# Designing a nanobody against a glutaredoxin family protein

The target is a glutaredoxin family protein from Actinomycetota, and the sequence used here may be just one domain of it.

Target sequence: MGDGAAPRDADARRRLRPRRAAGRGGDRHAGHLPVAEVVLYHAEGCHLCERARGVVAGLRGELGFELREVDITGDPALEAEYRQWLPVVEIDGRRRFTYYVQPDAFRRAVAQAGR

The binder is a nanobody of 126 residues, with three binding loops called CDR1, CDR2 and CDR3.

Starting nanobody: QVQLQESGGGLVQAGGSLRLSCAASGNIFILIIMGWYRQAPGKERELVASIAINGYTKYADSVKGRFTISRDNAKNTVYLQMNSLKPEDTAVYYCAALDEYIDPGREISEEDYQYWGQGTQVTVSS

The predicted pose of the binder on its target:
């Protein structure tokens, strides 16, 4: 359980910087329910990461969360923290899934985060 | 409900190679981690190598560079290629597997493995 600023990555990979979900007003959800922020950590050549991406991206339209993908390939700090557990899915800054993302469990986790 | 069956053990001369296989069968959902442990007479069972479903591997220091673990997720099968075998590698080798979701970041220990094979003898003669 934690609350901290996420690291920055200015690479041309067009990654969005991670943010806490709260306080992102001005989007289509401003002033109503908080939009969950989902971060998928992945790496080049990671077959399970591609499967997890398919599940997470496929549920975005149904669930309405913000998705950010972080490629850890070649970043020593991210590799040391995440490589062993890939793919890693965080929801509002909490690690919720590793290895496999079961769709129903993911739906429940996103629903809980929006409360 | 999951059964693990090892094969490929036997007698080999020092410097030789063996390839162990372990096939899982039964009511399988998803095997998150599969691995190999070994136990020599009079010694505690120890991790040899493990491989997670994402392909991440761990090896005991004593086998690093000589042994290679791999898995075929579609067949629920794990392999251990053992090269440059030494008499000290003589042991019963056990296949182990875990299908339970684990908290990210928690180290996996022997006690977390839910399924174990009967073991296969590897004997390396000098």
């Amino acid at each position: 359980m934690g609350d901290g600023a996420a690291p920055r990555d200015a690479d041309a990979r067009r990654r969005l910087r991670p943010r806490r979900a709260a306080g992102r007003g001005g989007d289509r959800h401003a002033g109503h329910l908080p939009v969950a922020e989902v971060v998928l950590y992945h790496a080049e050549g990671c077959h399970l990461c591609e499967r997890a991406r398919g599940v997470v991206a496929g549920l975005r339209g149904e669930l309405g969360f913000e998705l950010r993908e972080v490629d850890i390939t070649g970043d020593p700090a991210l590799e040391a923290e995440y490589r062993q557990w890939l793919p890693v899915v965080e929801i509002d800054g909490r690690r919720r899934f590793t290895y496999y993302v079961q769709p129903d469990a993911f739906r429940r986790a996103v629903a809980q985060a929006g409360r | 409900q999951v059964q693990l069956q090892e094969s490929g053990g036997g007698l080999v001369q020092a410097g030789g190679s063996l390839r162990l296989s372990c096939a899982a069968s039964g009511n399988i959902f998803i095997l998150i981690i599969m691995g190999w442990y070994r136990q020599a007479p009079g010694k505690e069972r120890e991790l040899v190598a493990s491989i997670a479903i994402n392909g991440y591997t761990k090896y005991a220091d004593s086998v690093k560079g000589r042994f290679t673990i791999s898995r075929d997720n579609a067949k629920n099968t794990v392999y251990l290629q053992m090269n440059s075998l030494k008499p000290e590698d003589t042991a019963v080798y056990y296949c182990a597997a875990l299908d339970e979701y684990i908290d990210p970041g928690r180290e996996i220990s022997e006690e977390d493995y839910q399924y174990w094979g009967q073991g296969t003898q590897v004997t390396v003669s000098s």

Numbering runs sequentially along each chain and follows no antibody scheme. The site includes the target's helical residues R83, Q84 and W85 and its loop residues L86, Y99 and Y100. All structures and binding effects here come from computation, not measurement.

At the start, the binder's I30 rests against target Y100, while its I32, I53 and N54 lie against target Y99. Binder N54 also hydrogen-bonds to the backbone of target Q84 and L86, and binder Y56 leans on target R83 and Q84. Each round edits the best design so far, the incumbent, and is judged against it.

## CDR1, CDR2 and the patch from R83 to Y100

What happens with I53->H/N54->I in CDR2 and Y101->D in CDR3? The combination is expected to hurt, so the starting design stays. The variant cannot be placed on the target with confidence, leaving its contacts unknown. Binder I53 and N54 both lie against target Y99 beforehand, while Y101 only grazes target T98. Isoleucine cannot make the side-chain hydrogen bonds that asparagine can, which may matter, but no edit can be blamed individually.

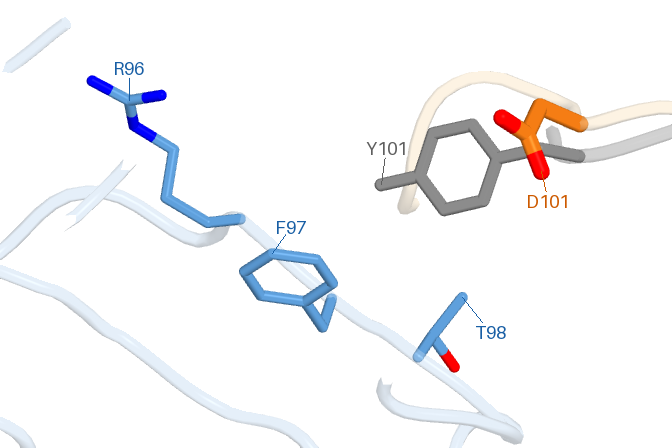
Y101->D near target R96, F97 and T98, with the variant laid onto the earlier pose, the old side chain gray, the new one orange and target residues blue. Throughout, dashed lines are the polar contacts of just the one model drawn; the text counts only contacts that most of the models share.

How does the CDR2 edit Y56->N fare? It is expected to hurt and is dropped. Again, no reliable pose emerges. Tyrosine offers a broad ring to target R83 and Q84, and the smaller asparagine probably cannot cover the same surface.

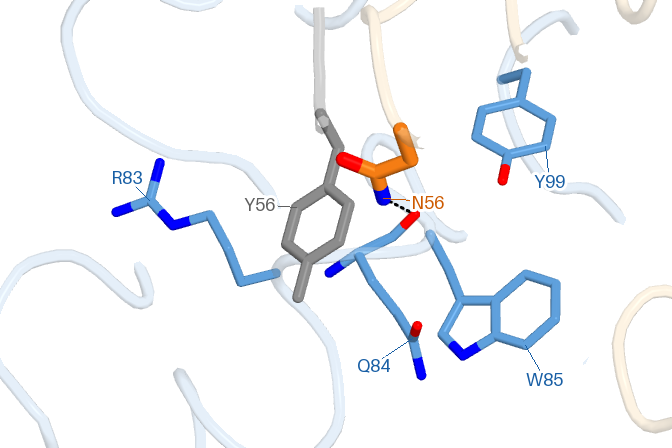
Y56->N beside target R83, Q84, W85 and Y99.

What does I30->R do in CDR1? This edit is expected to help, and the variant becomes the incumbent. Arginine lies against target Y100 as isoleucine did, but the pose shifts and binder I32 now reaches Y100 too. A positively charged guanidinium group can pair favorably with an aromatic ring, which may contribute alongside the new fit.

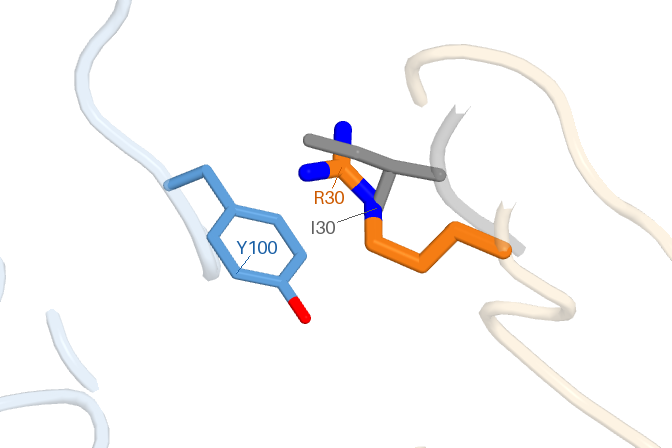
I30->R beside target Y100.

## CDR3 and the surface around W85 and R95

Moving to CDR3, what comes of R106->L? The swap is expected to hurt, so arginine stays for this round. Both side chains only brush target W85, and the contacts do not explain the difference. Perhaps a position with so little burial prefers a polar residue to a hydrophobic one.

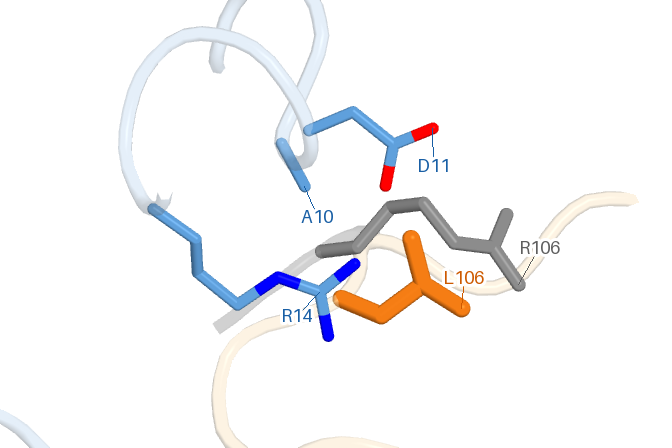
R106->L near target A10, D11 and R14, with the old binder laid onto the new pose.

What is the effect of Y101->R in the same loop? The arginine is expected to help and joins R30 in the incumbent. Tyrosine has no steady partner by this stage, and its replacement makes only glancing contact with target Q102. That seems too little to explain the gain, which could owe more to the accompanying shift in pose.

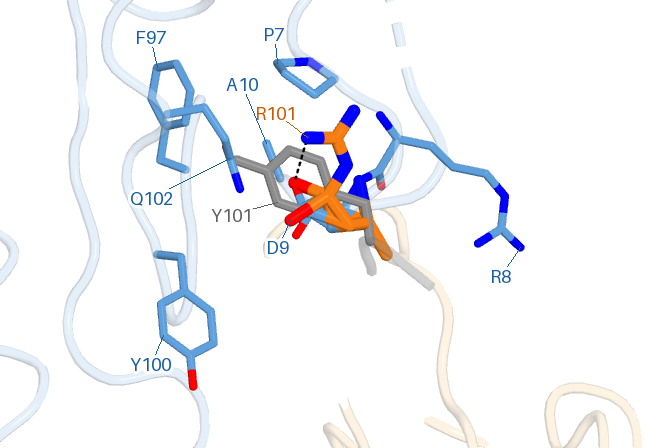
Y101->R near target R8, D9, F97, Y100 and Q102.

Does I102->V, one position along, make a difference? Predicted binding is essentially unchanged, and the incumbent stands. Valine is a carbon shorter, and as the pose shifts it gives up isoleucine's faint touch on target W85. That contact apparently contributes little.

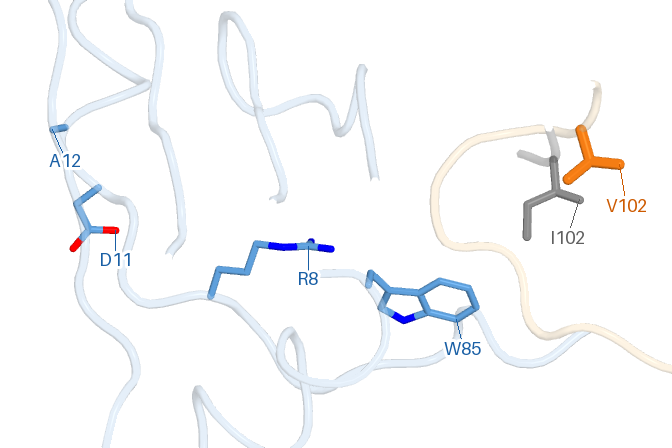
I102->V near target R8, D11, A12 and W85.

How does CDR3 respond to I102->R/G105->S/R106->T? Together these edits are expected to help, and all three are carried forward. The old residues each skim target W85, with G105 also grazing target R95 and T98. In the shifted pose, binder R102 has no steady partner, S105 lightly touches target R13, R14 and R95, and T106 sits against target R13.

Replacing arginine with a small, neutral threonine could ease the approach to this positively charged patch. The edits arrive together, however, so none can take the credit.

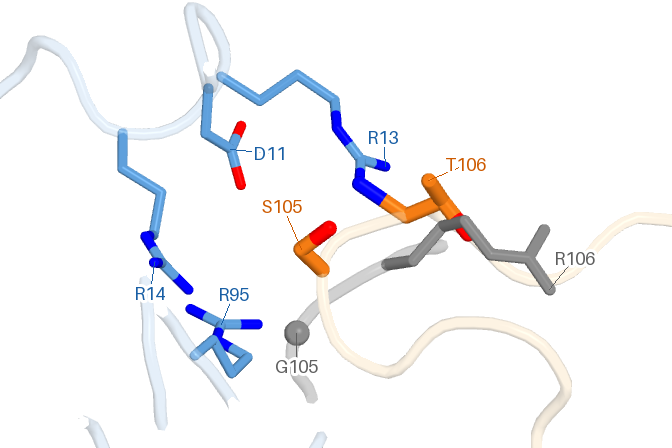
G105->S/R106->T near target D11, R13, R14 and R95, with the old binder laid onto the new pose.

What follows from S105->D, which puts a negative charge near those target arginines? It is expected neither to help nor to hurt, so serine remains. The pose shifts, and aspartate only skims target R14, L16 and R95. Opposite charges in loose contact may gain little, since water competes for both.

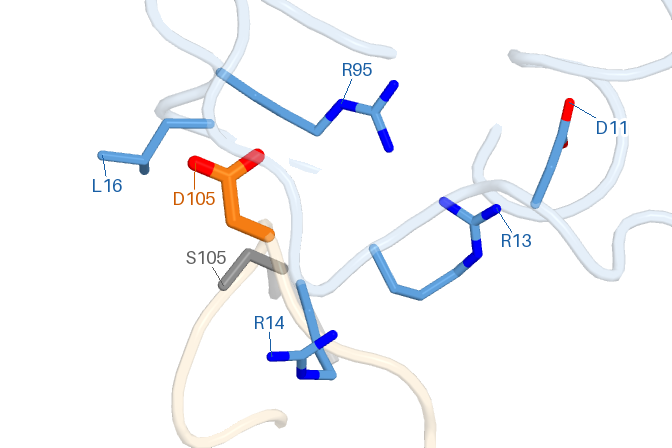
S105->D near target D11, R13, R14, L16 and R95.

## Across the three binding loops

What if every loop is edited, with R30->N/Y56->H/I108->Q? This set is expected to hurt badly and is discarded. Binder N30 still meets target Y100 and Q108 still meets target W85, but H56 keeps only Q84 of the target's R83 and Q84 pair. As the pose shifts, binder P104 loses its hold on target R95, while binder E107 gains a hydrogen bond to target Q84.

Smaller or more polar side chains may cover these surfaces less well, although their separate effects are unknown. A design can gain a hydrogen bond and still fare much worse overall.

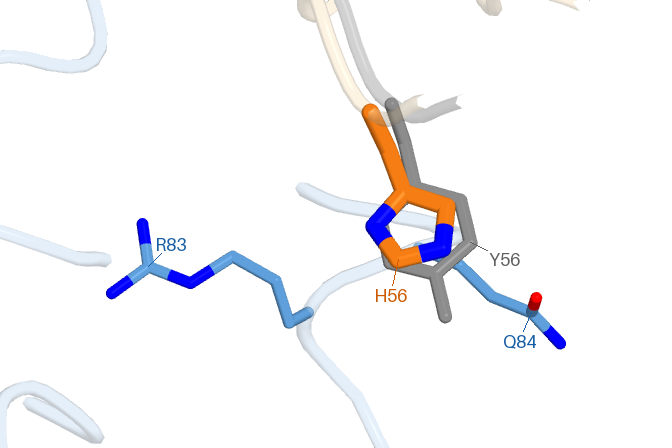
Y56->H beside target R83 and Q84.

Within CDR3, where does E100->R/R102->K/S105->N lead? The prediction hardly moves, and the incumbent is kept. Binder positions 100 and 102 lack steady target contacts before and after. N105 trades serine's light touches for a hydrogen bond to the backbone of target R95, yet the set brings no net benefit. That bond may simply replace one with water, or the other edits may offset it.

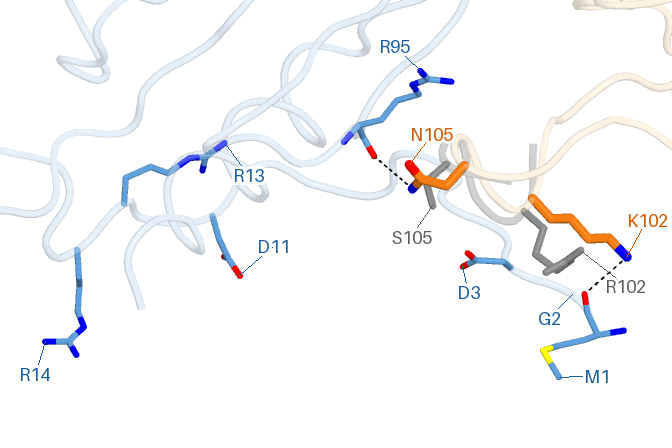
S105->N/R102->K near target D3, D11, R13, R14 and R95.

## The side chains facing Y99, W85 and their neighbors

What does A52->V bring to CDR2? The larger residue is expected to hurt, and alanine is retained. Valine still contacts target Y99, but the pose shifts, separating binder N54 from Y99 and binder I108 from target W85. The branched side chain probably crowds a snug spot, at a cost to contacts elsewhere.

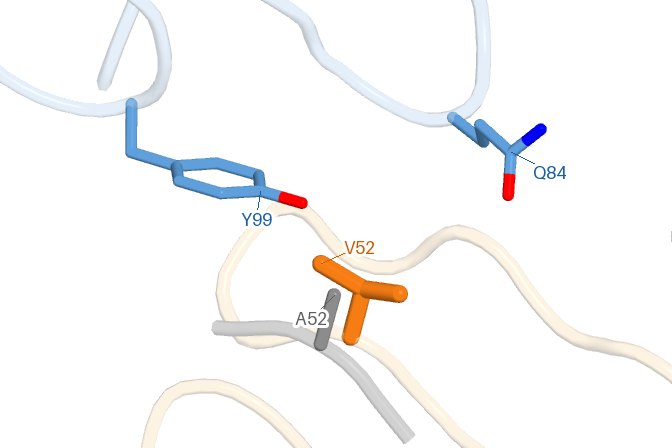
A52->V beside target Q84 and Y99.

How does I108->L play out in CDR3? No real change in binding is predicted, so isoleucine stays. Either isomer rests on target W85, as suits a hydrophobic side chain facing an indole ring. The shifted pose also brings binder I33 onto W85 and binder P104 onto target F97, without an overall advantage.

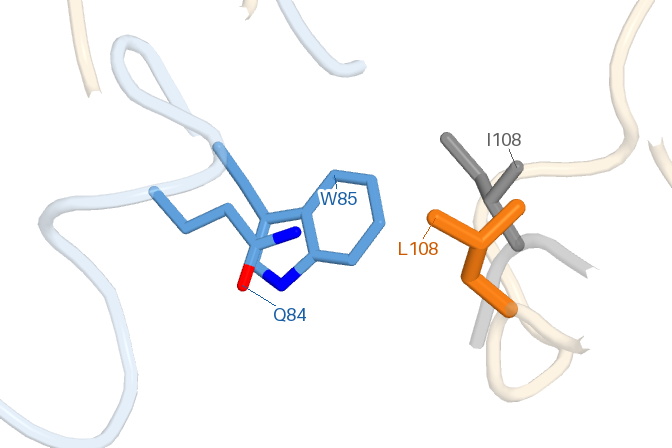
I108->L beside target Q84 and W85.

What about tyrosines in CDR1 and CDR3, with I32->Y/R102->Y/E107->Y? The trio is expected to hurt a great deal and is set aside. The pose shifts, and position 32 loses its contact with target Y99. Binder Y102 just grazes target T98, where arginine had no steady partner. Y107 settles against target A6, whereas glutamate brushed target R13, Q84 and W85. The lost Y99 contact is a suspect, though this round cannot isolate it.

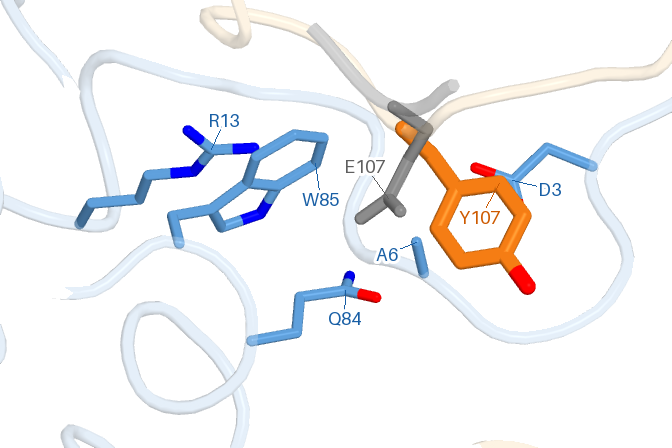
E107->Y near target D3, A6, R13, Q84 and W85.

Back in CDR2, what results from Y56->W? The effect is expected to be about neutral, and tyrosine keeps its place. Tryptophan covers the same target R83 and Q84, while a shift in pose brings binder P104 against target F97. Taken with the asparagine result, this suggests that a broad aromatic face matters more than which of these two rings supplies it.

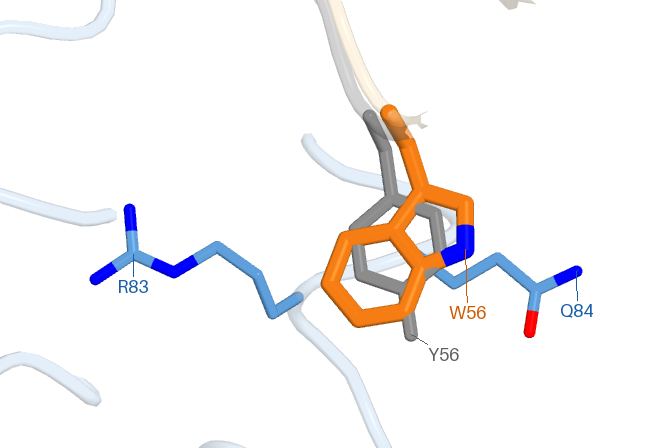
Y56->W beside target R83 and Q84.

What does I32->Y do by itself in CDR1? It is expected to hurt severely, so isoleucine remains. Tyrosine again finds no steady partner where isoleucine lay against target Y99. The shifted pose lets binder L31 reach target Y100, which does not make up the loss. The ring is probably too bulky for this spot, and this edit alone could account for the large drop in the three-tyrosine round.

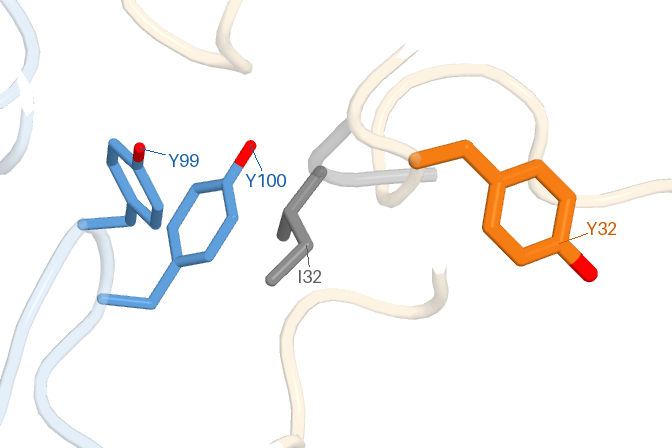
I32->Y beside target Y99 and Y100.

And how does T106->S turn out in CDR3? It is expected to make little difference, and threonine is kept. Without the methyl group, and with the pose shifted, the residue leaves target R13 and only brushes target W85. Threonine's contact with R13 therefore seems dispensable.

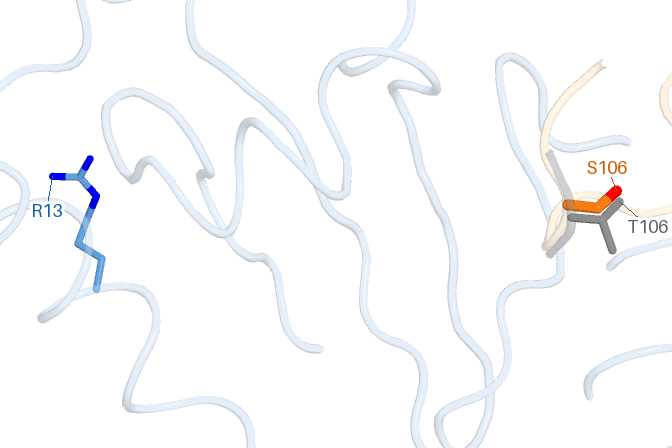
T106->S near target R13.

## What the predictions favor

The best design overall carries I30->R/Y101->R/I102->R/G105->S/R106->T. It is predicted to bind far better than the starting nanobody, and its interface is modelled with confidence.

Final nanobody: QVQLQESGGGLVQAGGSLRLSCAASGNIFRLIIMGWYRQAPGKERELVASIAINGYTKYADSVKGRFTISRDNAKNTVYLQMNSLKPEDTAVYYCAALDERRDPSTEISEEDYQYWGQGTQVTVSS

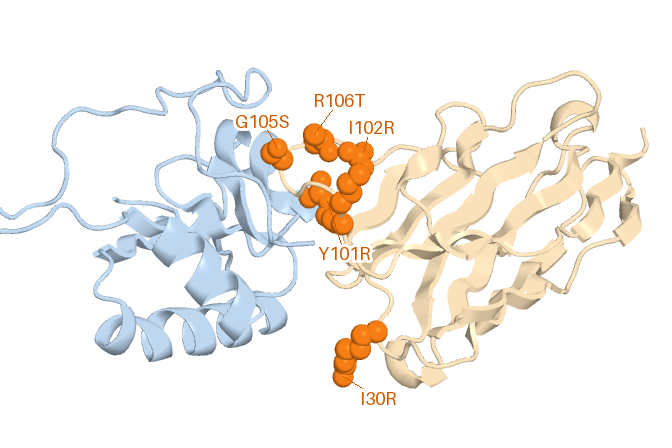
The final complex, with the target pale blue, the binder pale orange and the side chains that differ from the start as orange spheres.

The predictions favor a close fit around target Y99, made by binder I32, A52, I53 and N54. Position 32 suits a compact hydrophobic side chain and position 52 a very small one. I53 also reaches target Y100, and N54 hydrogen-bonds to the backbone of target Q84 and L86, though neither is tested alone.

Around that center, the favored choices are arginine at binder position 30 against target Y100, a large aromatic at 56 against target R83 and Q84, and isoleucine or leucine at 108 against target W85. Binder P104 rests on target R95 and R96. Elsewhere in CDR3, arginine is preferred to tyrosine at 101, a small hydroxyl-bearing residue suits 106, and positions 102 and 105 appear tolerant.

The predictions argue against extra bulk at binder positions 32 and 52, a small polar residue at 56, and leucine at 106. They give little reason to chase peripheral charges or hydrogen bonds, especially at the expense of the packing around target Y99.